# A nanobody against a Leptospira helix-turn-helix protein

The surface this nanobody covers centres on a helix near the target's N terminus and the loop that follows, where charged side chains lie among small hydrophobic patches. The target is a DNA-binding helix-turn-helix protein from Leptospira, possibly a single domain of it.

Target sequence: MKEKIEKILVKFELTQKALAQRIGVSQGNISDLFKGRTKALSFDAIHRLISEFDINPAWLFDIVGDDLMILSPKKIRDKQKKEVVEEFGILGKINTRPVLKEIVHSLVKMNDLKLEKVRVFIKEILS

Starting nanobody: QVQLVESGGGLVQAGGSLRLSCAASGNIPGYYKMGWYRQTPGSQRELVATIIMSRDAPAGNTNYVDSVKGRFTISGDNAKNTVYLQMSSLKPEDTAVYYCNLKRLDKAIDEIYDYWGQGTQVTVSS

Predicted starting complex, target first:
Amino acid sequence: MKEKIEKILVKFELTQKALAQRIGVSQGNISDLFKGRTKALSFDAIHRLISEFDINPAWLFDIVGDDLMILSPKKIRDKQKKEVVEEFGILGKINTRPVLKEIVHSLVKMNDLKLEKVRVFIKEILS
Amino acid sequence: QVQLVESGGGLVQAGGSLRLSCAASGNIPGYYKMGWYRQTPGSQRELVATIIMSRDAPAGNTNYVDSVKGRFTISGDNAKNTVYLQMSSLKPEDTAVYYCNLKRLDKAIDEIYDYWGQGTQVTVSS
């Protein structure tokens, strides 16, 4: 994470203070990341980082190289950004709800036949 | 603590080409931005092109002012800490002093430092 933040600072010619203001965190939150006191930014901070600077999520998560740091063209960029934001929102909800987290961990261990039974059951509850 | 040496300017006819070079030396960081700016008398210095330089990856992530897109190409040699500006299809309005720039981030004091070359004259005759 800190390496990606450093590259953003260089690309957009920003101080840590200026970046913090753009993504709605304290300068201390960014400073702590560089000093190794923390490992990551919050989901909300990452969401703002992607949206404020048109960051390619595939670059941010080490899928593509620095030549693809910024989304282009705009249509593809907007679609990819929206999908990443939605997935991070779901992960955040799972992590803050212990019962949901336990259920998700159980579901990932199931084969497709069992998952189909769970899907039918969920539909019945929601009906 | 960073020195920039520019070369390659001169006089050229409209439609011609020039290649500018800028070599950086001194305390060079592992990830930094270099670029070319230009200035005519009585005007502010204008961005022409930028490139990201890196010890660990190919130079890239280029940016250009609209008036030079398709005509100018910035490139970098990371091993030499050197950037180039290939200028093609030159117009009289490209006549200016061209300055090399290096920006480095100092994370300890949260500052951005600019280093500038002395400038090289480009003159495009009609």
């Amino acid at each position: 994470m800190k390496e990606k933040i450093e590259k953003i600072l260089v690309k957009f010619e920003l101080t840590q203070k200026a970046l913090a203001q753009r993504i709605g965190v304290s300068q201390g939150n960014i400073s702590d990341l560089f000093k190794g006191r923390t490992k990551a930014l919050s989901f909300d901070a990452i969401h703002r980082l992607i949206s404020e600077f048109d960051i390619n999520p595939a670059w941010l998560f080490d899928i593509v190289g620095d030549d693809l740091m910024i989304l282009s063209p705009k249509k593809i960029r907007d679609k990819q950004k929206k999908e990443v934001v939605e997935e991070f929102g779901i992960l955040g909800k799972i992590n803050t709800r212990p019962v949901l987290k336990e259920i998700v961990h159980s579901l990932v261990k199931m084969n497709d036949l069992k998952l189909e039974k769970v899907r039918v059951f969920i539909k019945e509850i929601l009906s | 603590q960073v020195q920039l040496v520019e070369s390659g300017g001169g006089l050229v006819q409209a439609g011609g080409s020039l290649r500018l070079s800028c070599a950086a030396s001194g305390n060079i960081p592992g990830y930094y931005k270099m670029g070319w700016y230009r200035q005519t008398p009585g005007s502010q210095r204008e961005l022409v092109a930028t490139i990201i330089m890196s010890r660990d990856a190919p130079a890239g992530n280029t940016n250009y002012v609209d008036s030079v897109k398709g005509r100018f190409t910035i490139s970098g040699d990371n091993a030499k800490n050197t950037v180039y500006l290939q200028m093609s299809s030159l117009k009289p309005e490209d006549t200016a002093v061209y300055y090399c720039n290096l920006k480095r981030l100092d994370k300890a004091i949260d500052e951005i430092y600019d280093y500038w070359g002395q400038g090289t004259q480009v003159t495009v005759s009609s």

Nothing here has been made or tested: all structures and binding effects are predictions. Numbering runs sequentially along each chain, without an antibody scheme. Every mutation is in the binder, and each design is built on and compared with the reference, the best design so far.

## 1. Y31V+Y32R

What happens when two CDR1 tyrosines become valine and arginine?

The pair is predicted to be beneficial and becomes the reference. Val31 keeps the tyrosine's contacts with target Lys7 and Val10 and adds Glu6, while position 32 only grazes Val10 in either form. Binder Ile52 now meets target Lys7 and Lys11, and binder Ser54 hydrogen-bonds to Lys7. Binder Lys103 loses its salt bridge to target Glu13, and binder Ile112 leaves Thr15. Compact valine may let the loops settle against the helix, though neither mutation is isolated.

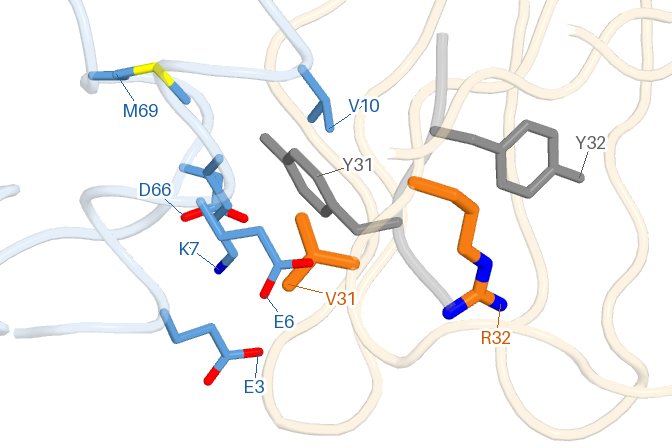
Y31V+Y32R near target Glu6, Lys7 and Val10, with old side chains gray, new ones orange and target residues blue. Only one of the repeated predictions is pictured each time, with dashes for its possible hydrogen bonds; the text goes by what most predictions agree on, which may be fewer bonds.

## 2. I52L+A57S

How does CDR2 respond to leucine at 52 and serine at 57?

The predicted effect is beneficial, and both mutations are carried forward. Isoleucine touches target Lys7 and Lys11; Leu52 also reaches Val10 and Met69, plausibly because branching farther from the backbone suits this hydrophobic patch. Ser57 rests against target Asp66, which alanine hardly reaches, and binder Ala59 gains contact with Asp67. Binder Asp56 trades one acidic target neighbour, Glu3, for another, Asp66, and binder Asn61 and Asp110 each lose a hydrogen bond. The credit cannot be divided.

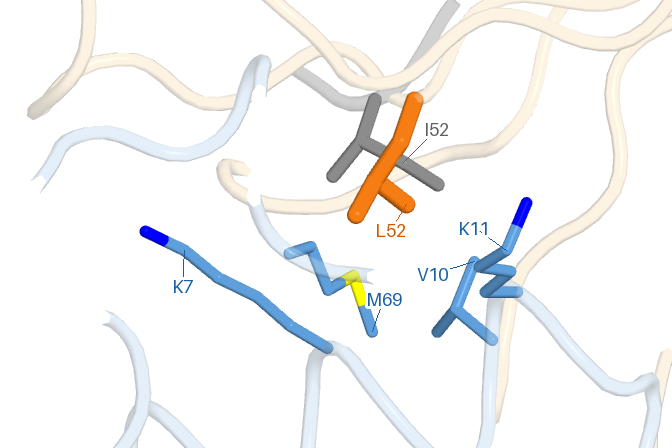
I52L among target Lys7, Val10, Lys11 and Met69.

## 3. R32K+K103N

What follows from lysine at CDR1 position 32 and asparagine at CDR3 position 103?

This design is predicted to be strongly deleterious and is dropped. No reliable binding pose emerges, so its contacts are unknown. In the reference, Arg32 only brushes target Val10, whereas Lys103 lies against Glu13. Shortening and neutralizing the latter is the more obvious suspect, but the pair leaves this open.

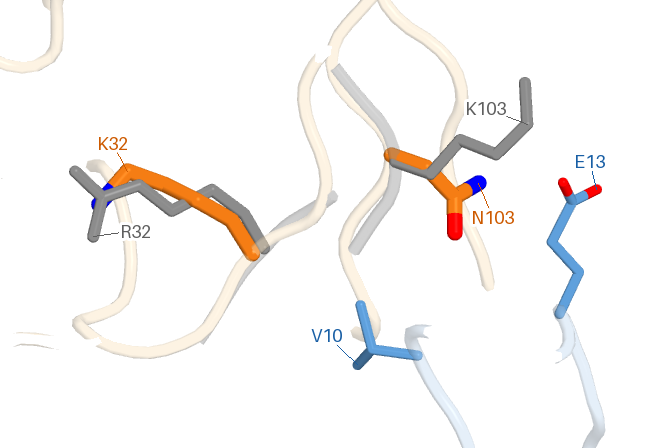
R32K+K103N overlaid on the reference pose, near target Val10 and Glu13.

## 4. R32G+L105M

What about glycine at 32, with methionine at 105 in CDR3?

The prediction is strongly deleterious, with no dependable pose, and the reference stands. Leu105 normally sits against target Leu9, a hydrophobic match that flexible methionine may reproduce poorly. Glycine could also loosen CDR1, even though Arg32 has little contact to lose.

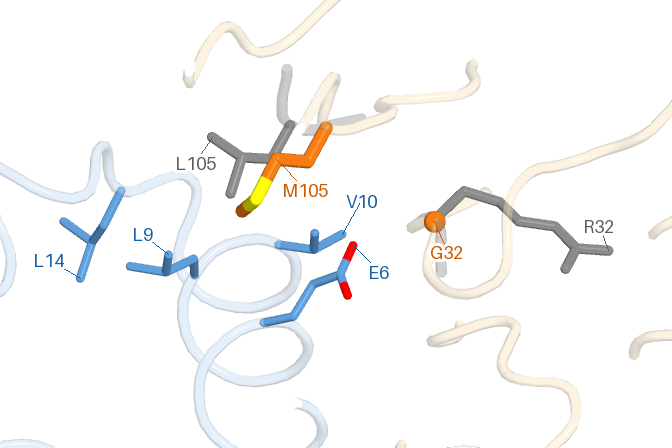
R32G+L105M overlaid on the reference pose, near target Leu9 and Val10.

## 5. D110R+E111L

What results from replacing two adjacent CDR3 acids with arginine and leucine?

A large deleterious effect is predicted, so neither mutation is kept. Asp110 nestles against target Thr15 and Gln16, hydrogen-bonding to the backbone of Gln16 and Lys17 and to Gln27. Arg110 loses all of this and sits near the similarly charged target Lys35. Binder Lys107 and Lys33 shed contacts too. Position 111 only skims target Thr15 either way, so the loss of a short acceptor for backbone NH groups at 110 is the likelier cause.

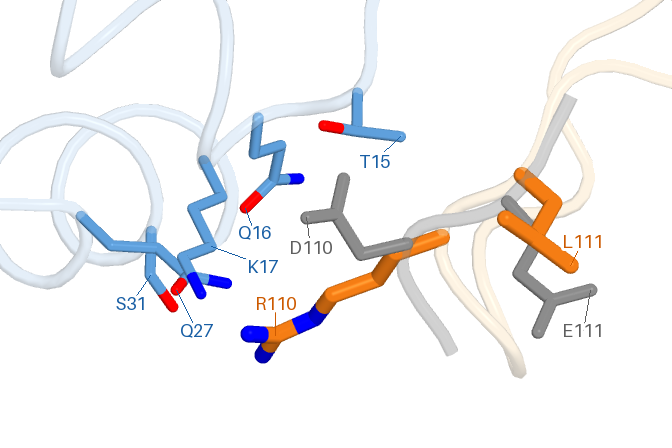
D110R+E111L near target Thr15, Gln16, Lys17 and Gln27.

## 6. L52F+D110N

How do phenylalanine at 52 and asparagine at 110 fare?

Together they are predicted to be strongly deleterious, and the reference is unchanged. The complex cannot be modelled with confidence. A rigid ring may crowd the space Leu52 fills between target Lys7, Val10, Lys11 and Met69. Asparagine keeps aspartate's size but loses its charge and turns one acceptor into a donor, probably a poorer match for the target backbone. Either could be responsible.

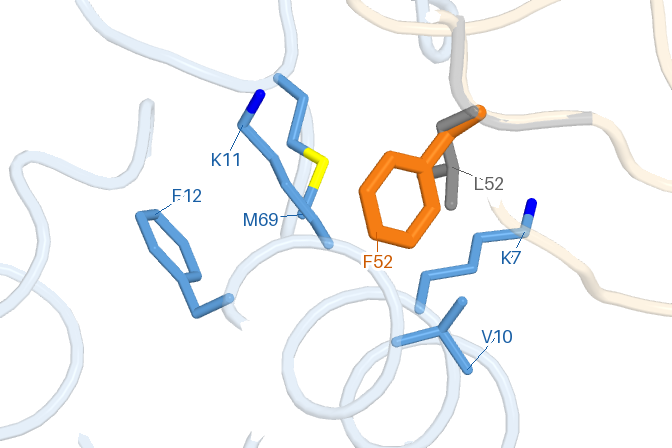
L52F overlaid on the reference pose, among target Lys7, Val10, Lys11 and Met69.

## 7. V31Y+D56S

What if tyrosine returns to 31 while CDR2 position 56 becomes serine?

The combination is set aside as strongly deleterious in the prediction, and it yields no trustworthy pose. Asp56 forms a salt bridge with target Lys7 in the reference. Serine cannot supply that charge, although it removes any repulsion from target Asp66. Tyrosine meanwhile restores bulk where Val31 fits against the helix.

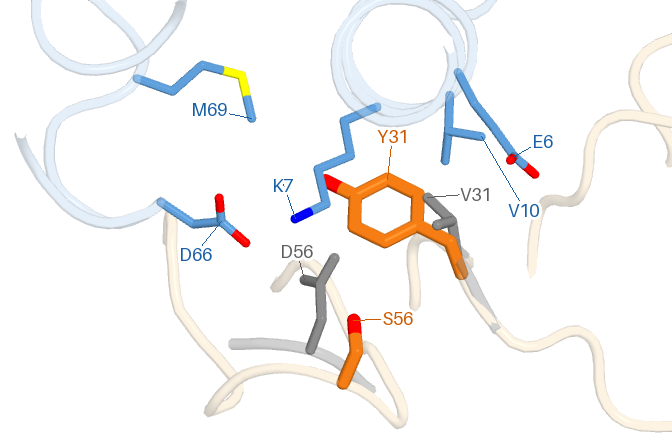
V31Y+D56S near target Glu6, Lys7, Val10 and Asp66.

## 8. S57Y

What does an aromatic side chain do at position 57?

S57Y is predicted to be deleterious and is not retained. Serine contacts target Asp66, but tyrosine leans on Glu3 instead. Binder Asp56 loses both its salt bridge to target Lys7 and its proximity to Asp66. The large ring seems to displace this part of CDR2, costing more than its new contact returns.

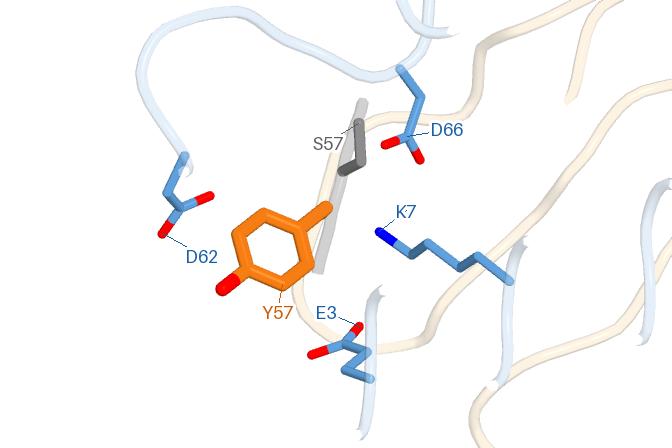
S57Y near target Glu3, Lys7 and Asp66.

## 9. S54V

What is the effect of valine in place of serine at CDR2 position 54?

The modelled effect is deleterious, leaving the reference as it is. Ser54 by now makes only glancing contact with target Lys7 and Asp66. Valine presses against Lys7, and binder Ser57 gains a hydrogen bond to Asp66. However, binder Leu52 loses target Met69, and the salt bridge from binder Asp56 to Lys7 breaks. As in design 8, added bulk appears to disturb useful neighbours.

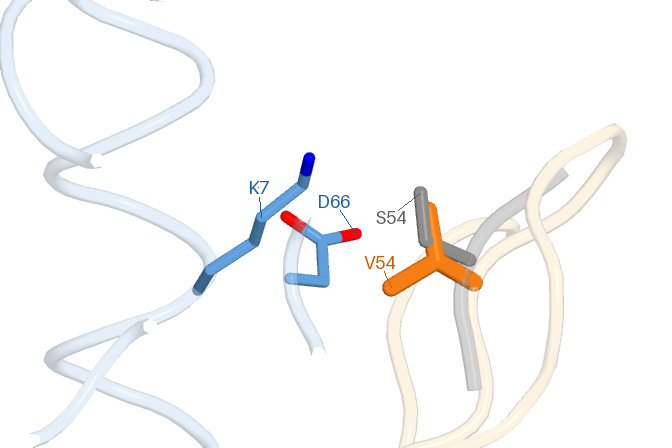
S54V beside target Lys7 and Asp66.

## 10. K103H

How does histidine compare with lysine at 103?

Histidine is predicted to be beneficial, making this design the new reference. Lysine touches only target Glu13, and their salt bridge is absent after design 1. His103 keeps the contact and adds target Val10, while binder Ile112 regains Thr15. A flat, polar ring plausibly suits this boundary between hydrophobic and acidic surface.

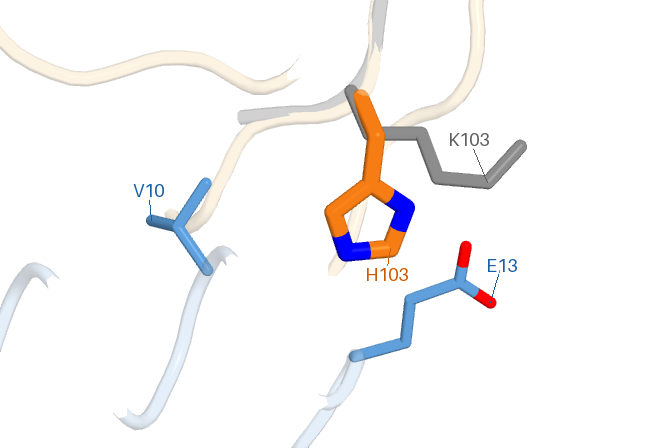
K103H beside target Val10 and Glu13.

## 11. A59S+D110H

What comes of serine at CDR2 position 59 together with histidine at 110?

This pair is predicted to be strongly deleterious and is discarded. Ser59 contacts target Asp67 just as alanine does. His110 touches target Phe34 and bonds to Gln16 through its own backbone, but loses aspartate's hydrogen-bond network. The pose shifts, separating binder His103 from target Val10, Leu105 from Leu9, and Lys107 from its packing against Glu6. This suggests that Asp110 helps position much of CDR3.

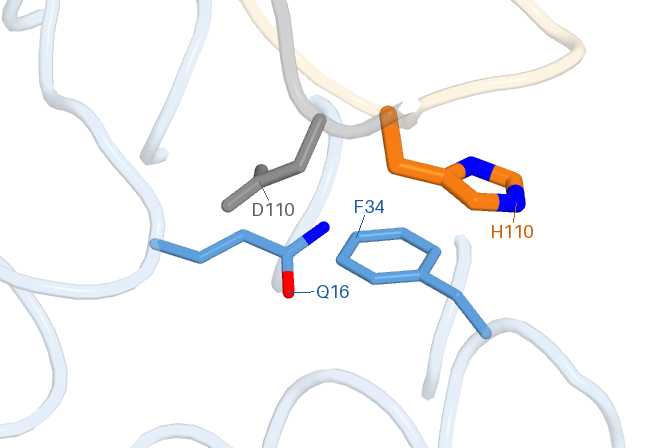
D110H near target Gln16 and Phe34, with the old binder overlaid on the new pose.

## 12. V31Y+S57A

What happens when positions 31 and 57 revert to their starting residues?

The double reversion is predicted to be strongly deleterious and is not adopted. It has no credible pose. The changes replace Val31, which lies along target Glu6, Lys7 and Val10, and Ser57, which meets Asp66. Design 7 shares Tyr31, casting suspicion on that ring. Yet the starting nanobody accommodates both residues, so their cost probably depends on the intervening mutations.

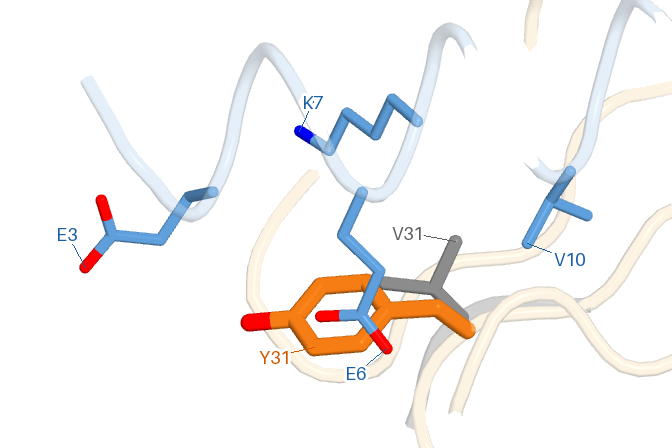
V31Y overlaid on the reference pose, near target Glu6, Lys7 and Val10.

## 13. D56E+L105H

What about a longer acid at 56 combined with histidine at 105?

Here the computed outcome is strongly deleterious, with no well-defined pose, and the reference stays. Glutamate keeps the charge, but its extra length may misalign the salt bridge to target Lys7. Histidine puts a polar ring where leucine meets hydrophobic target Leu9. Their separate effects are unresolved.

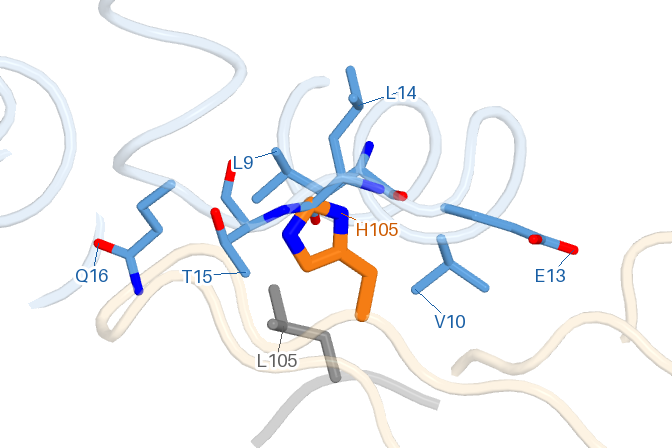
L105H overlaid on the reference pose, near target Leu9, Val10 and Leu14.

## 14. H103T+D110T

How does CDR3 fare with threonine at both 103 and 110?

The two mutations are predicted to be strongly deleterious and are left behind. The binder's placement becomes uncertain. Threonine is probably too short to span target Val10 and Glu13 as His103 does, and its single hydroxyl is unlikely to replace the several hydrogen bonds of Asp110.

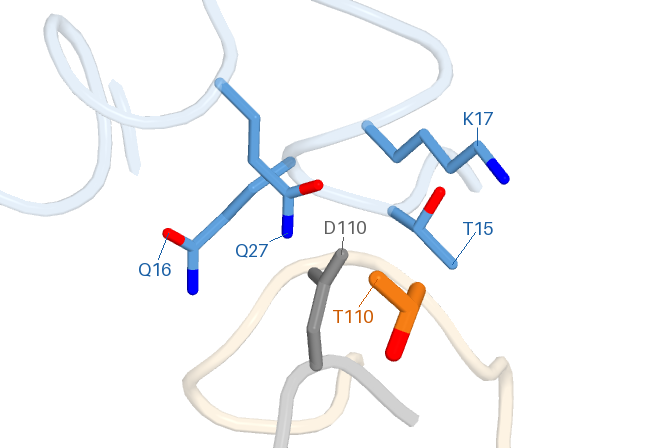
D110T overlaid on the reference pose, near target Thr15, Gln16, Lys17 and Gln27.

## 15. A59N+D110Y

What do asparagine at 59 and tyrosine at 110 bring?

Their predicted effect is strongly deleterious, so the reference holds. No convincing pose is found. Asparagine adds bulk where Ala59 meets target Asp67, and tyrosine puts a large neutral ring where a small carboxylate meets the target backbone. The latter fits the pattern at 110, although every replacement there comes with a second mutation.

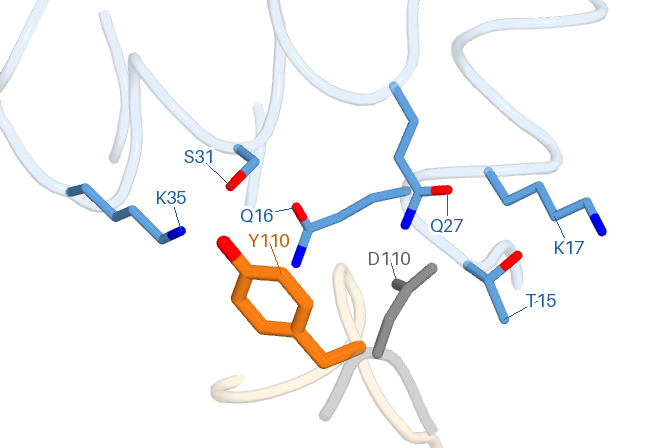
D110Y overlaid on the reference pose, near target Gln16, Lys17, Gln27 and Lys35.

## 16. H103N

What does asparagine at 103 do on its own?

H103N is predicted to be strongly deleterious and is not taken forward. The pose is no longer reliable. Asparagine shares some of histidine's hydrogen-bonding ability but is smaller than either histidine or lysine, so filling the space beside target Val10 and Glu13 seems to matter more than polarity alone. This also makes Asn103 a plausible explanation for design 3.

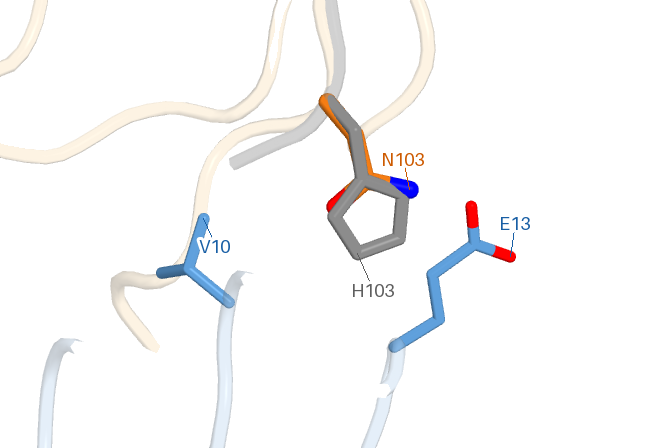
H103N overlaid on the reference pose, beside target Val10 and Glu13.

## What this target wants from a binder

Design 10 is the best overall, carrying Y31V+Y32R+I52L+A57S+K103H. Its modelled interface is confident, and it is predicted to be a large improvement on the start.

Final nanobody: QVQLVESGGGLVQAGGSLRLSCAASGNIPGVRKMGWYRQTPGSQRELVATILMSRDSPAGNTNYVDSVKGRFTISGDNAKNTVYLQMSSLKPEDTAVYYCNLHRLDKAIDEIYDYWGQGTQVTVSS

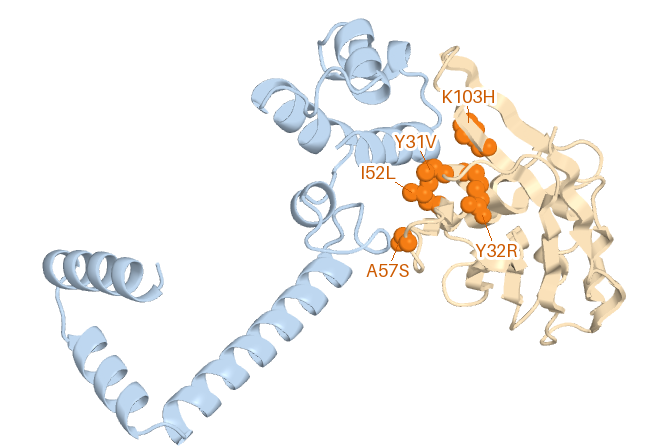
The whole final complex, with the target pale blue, the binder pale orange and side chains that differ from the start as orange spheres.

Along the target helix, the predictions favor aliphatic binder residues: Val31 against Glu6, Lys7 and Val10, Leu52 between Val10 and Met69, and Leu105 on Leu9. They also favor histidine at 103, spanning target Val10 and Glu13, the only gain traced to a single mutation.

Complementary charges surround these contacts, with binder Lys33 paired to target Glu13, Asp56 to Lys7, and Lys107 to Glu6. Binder Asp110 appears to anchor CDR3 through the backbone of target Gln16 and Lys17 and through Gln27. Binder Asn61 hydrogen-bonds to target Lys11, and Ile112 covers Leu14 and Thr15, though these two, like Lys33 and Lys107, are never varied.

The predictions favor keeping serine at 54 and 57, where bulkier residues break the salt bridge to target Lys7, and avoiding asparagine at 103. On the less direct evidence of paired mutations, they also argue against aromatic rings at 31 and 52 and against replacing Arg32, Asp56, Leu105 or, most consistently, Asp110.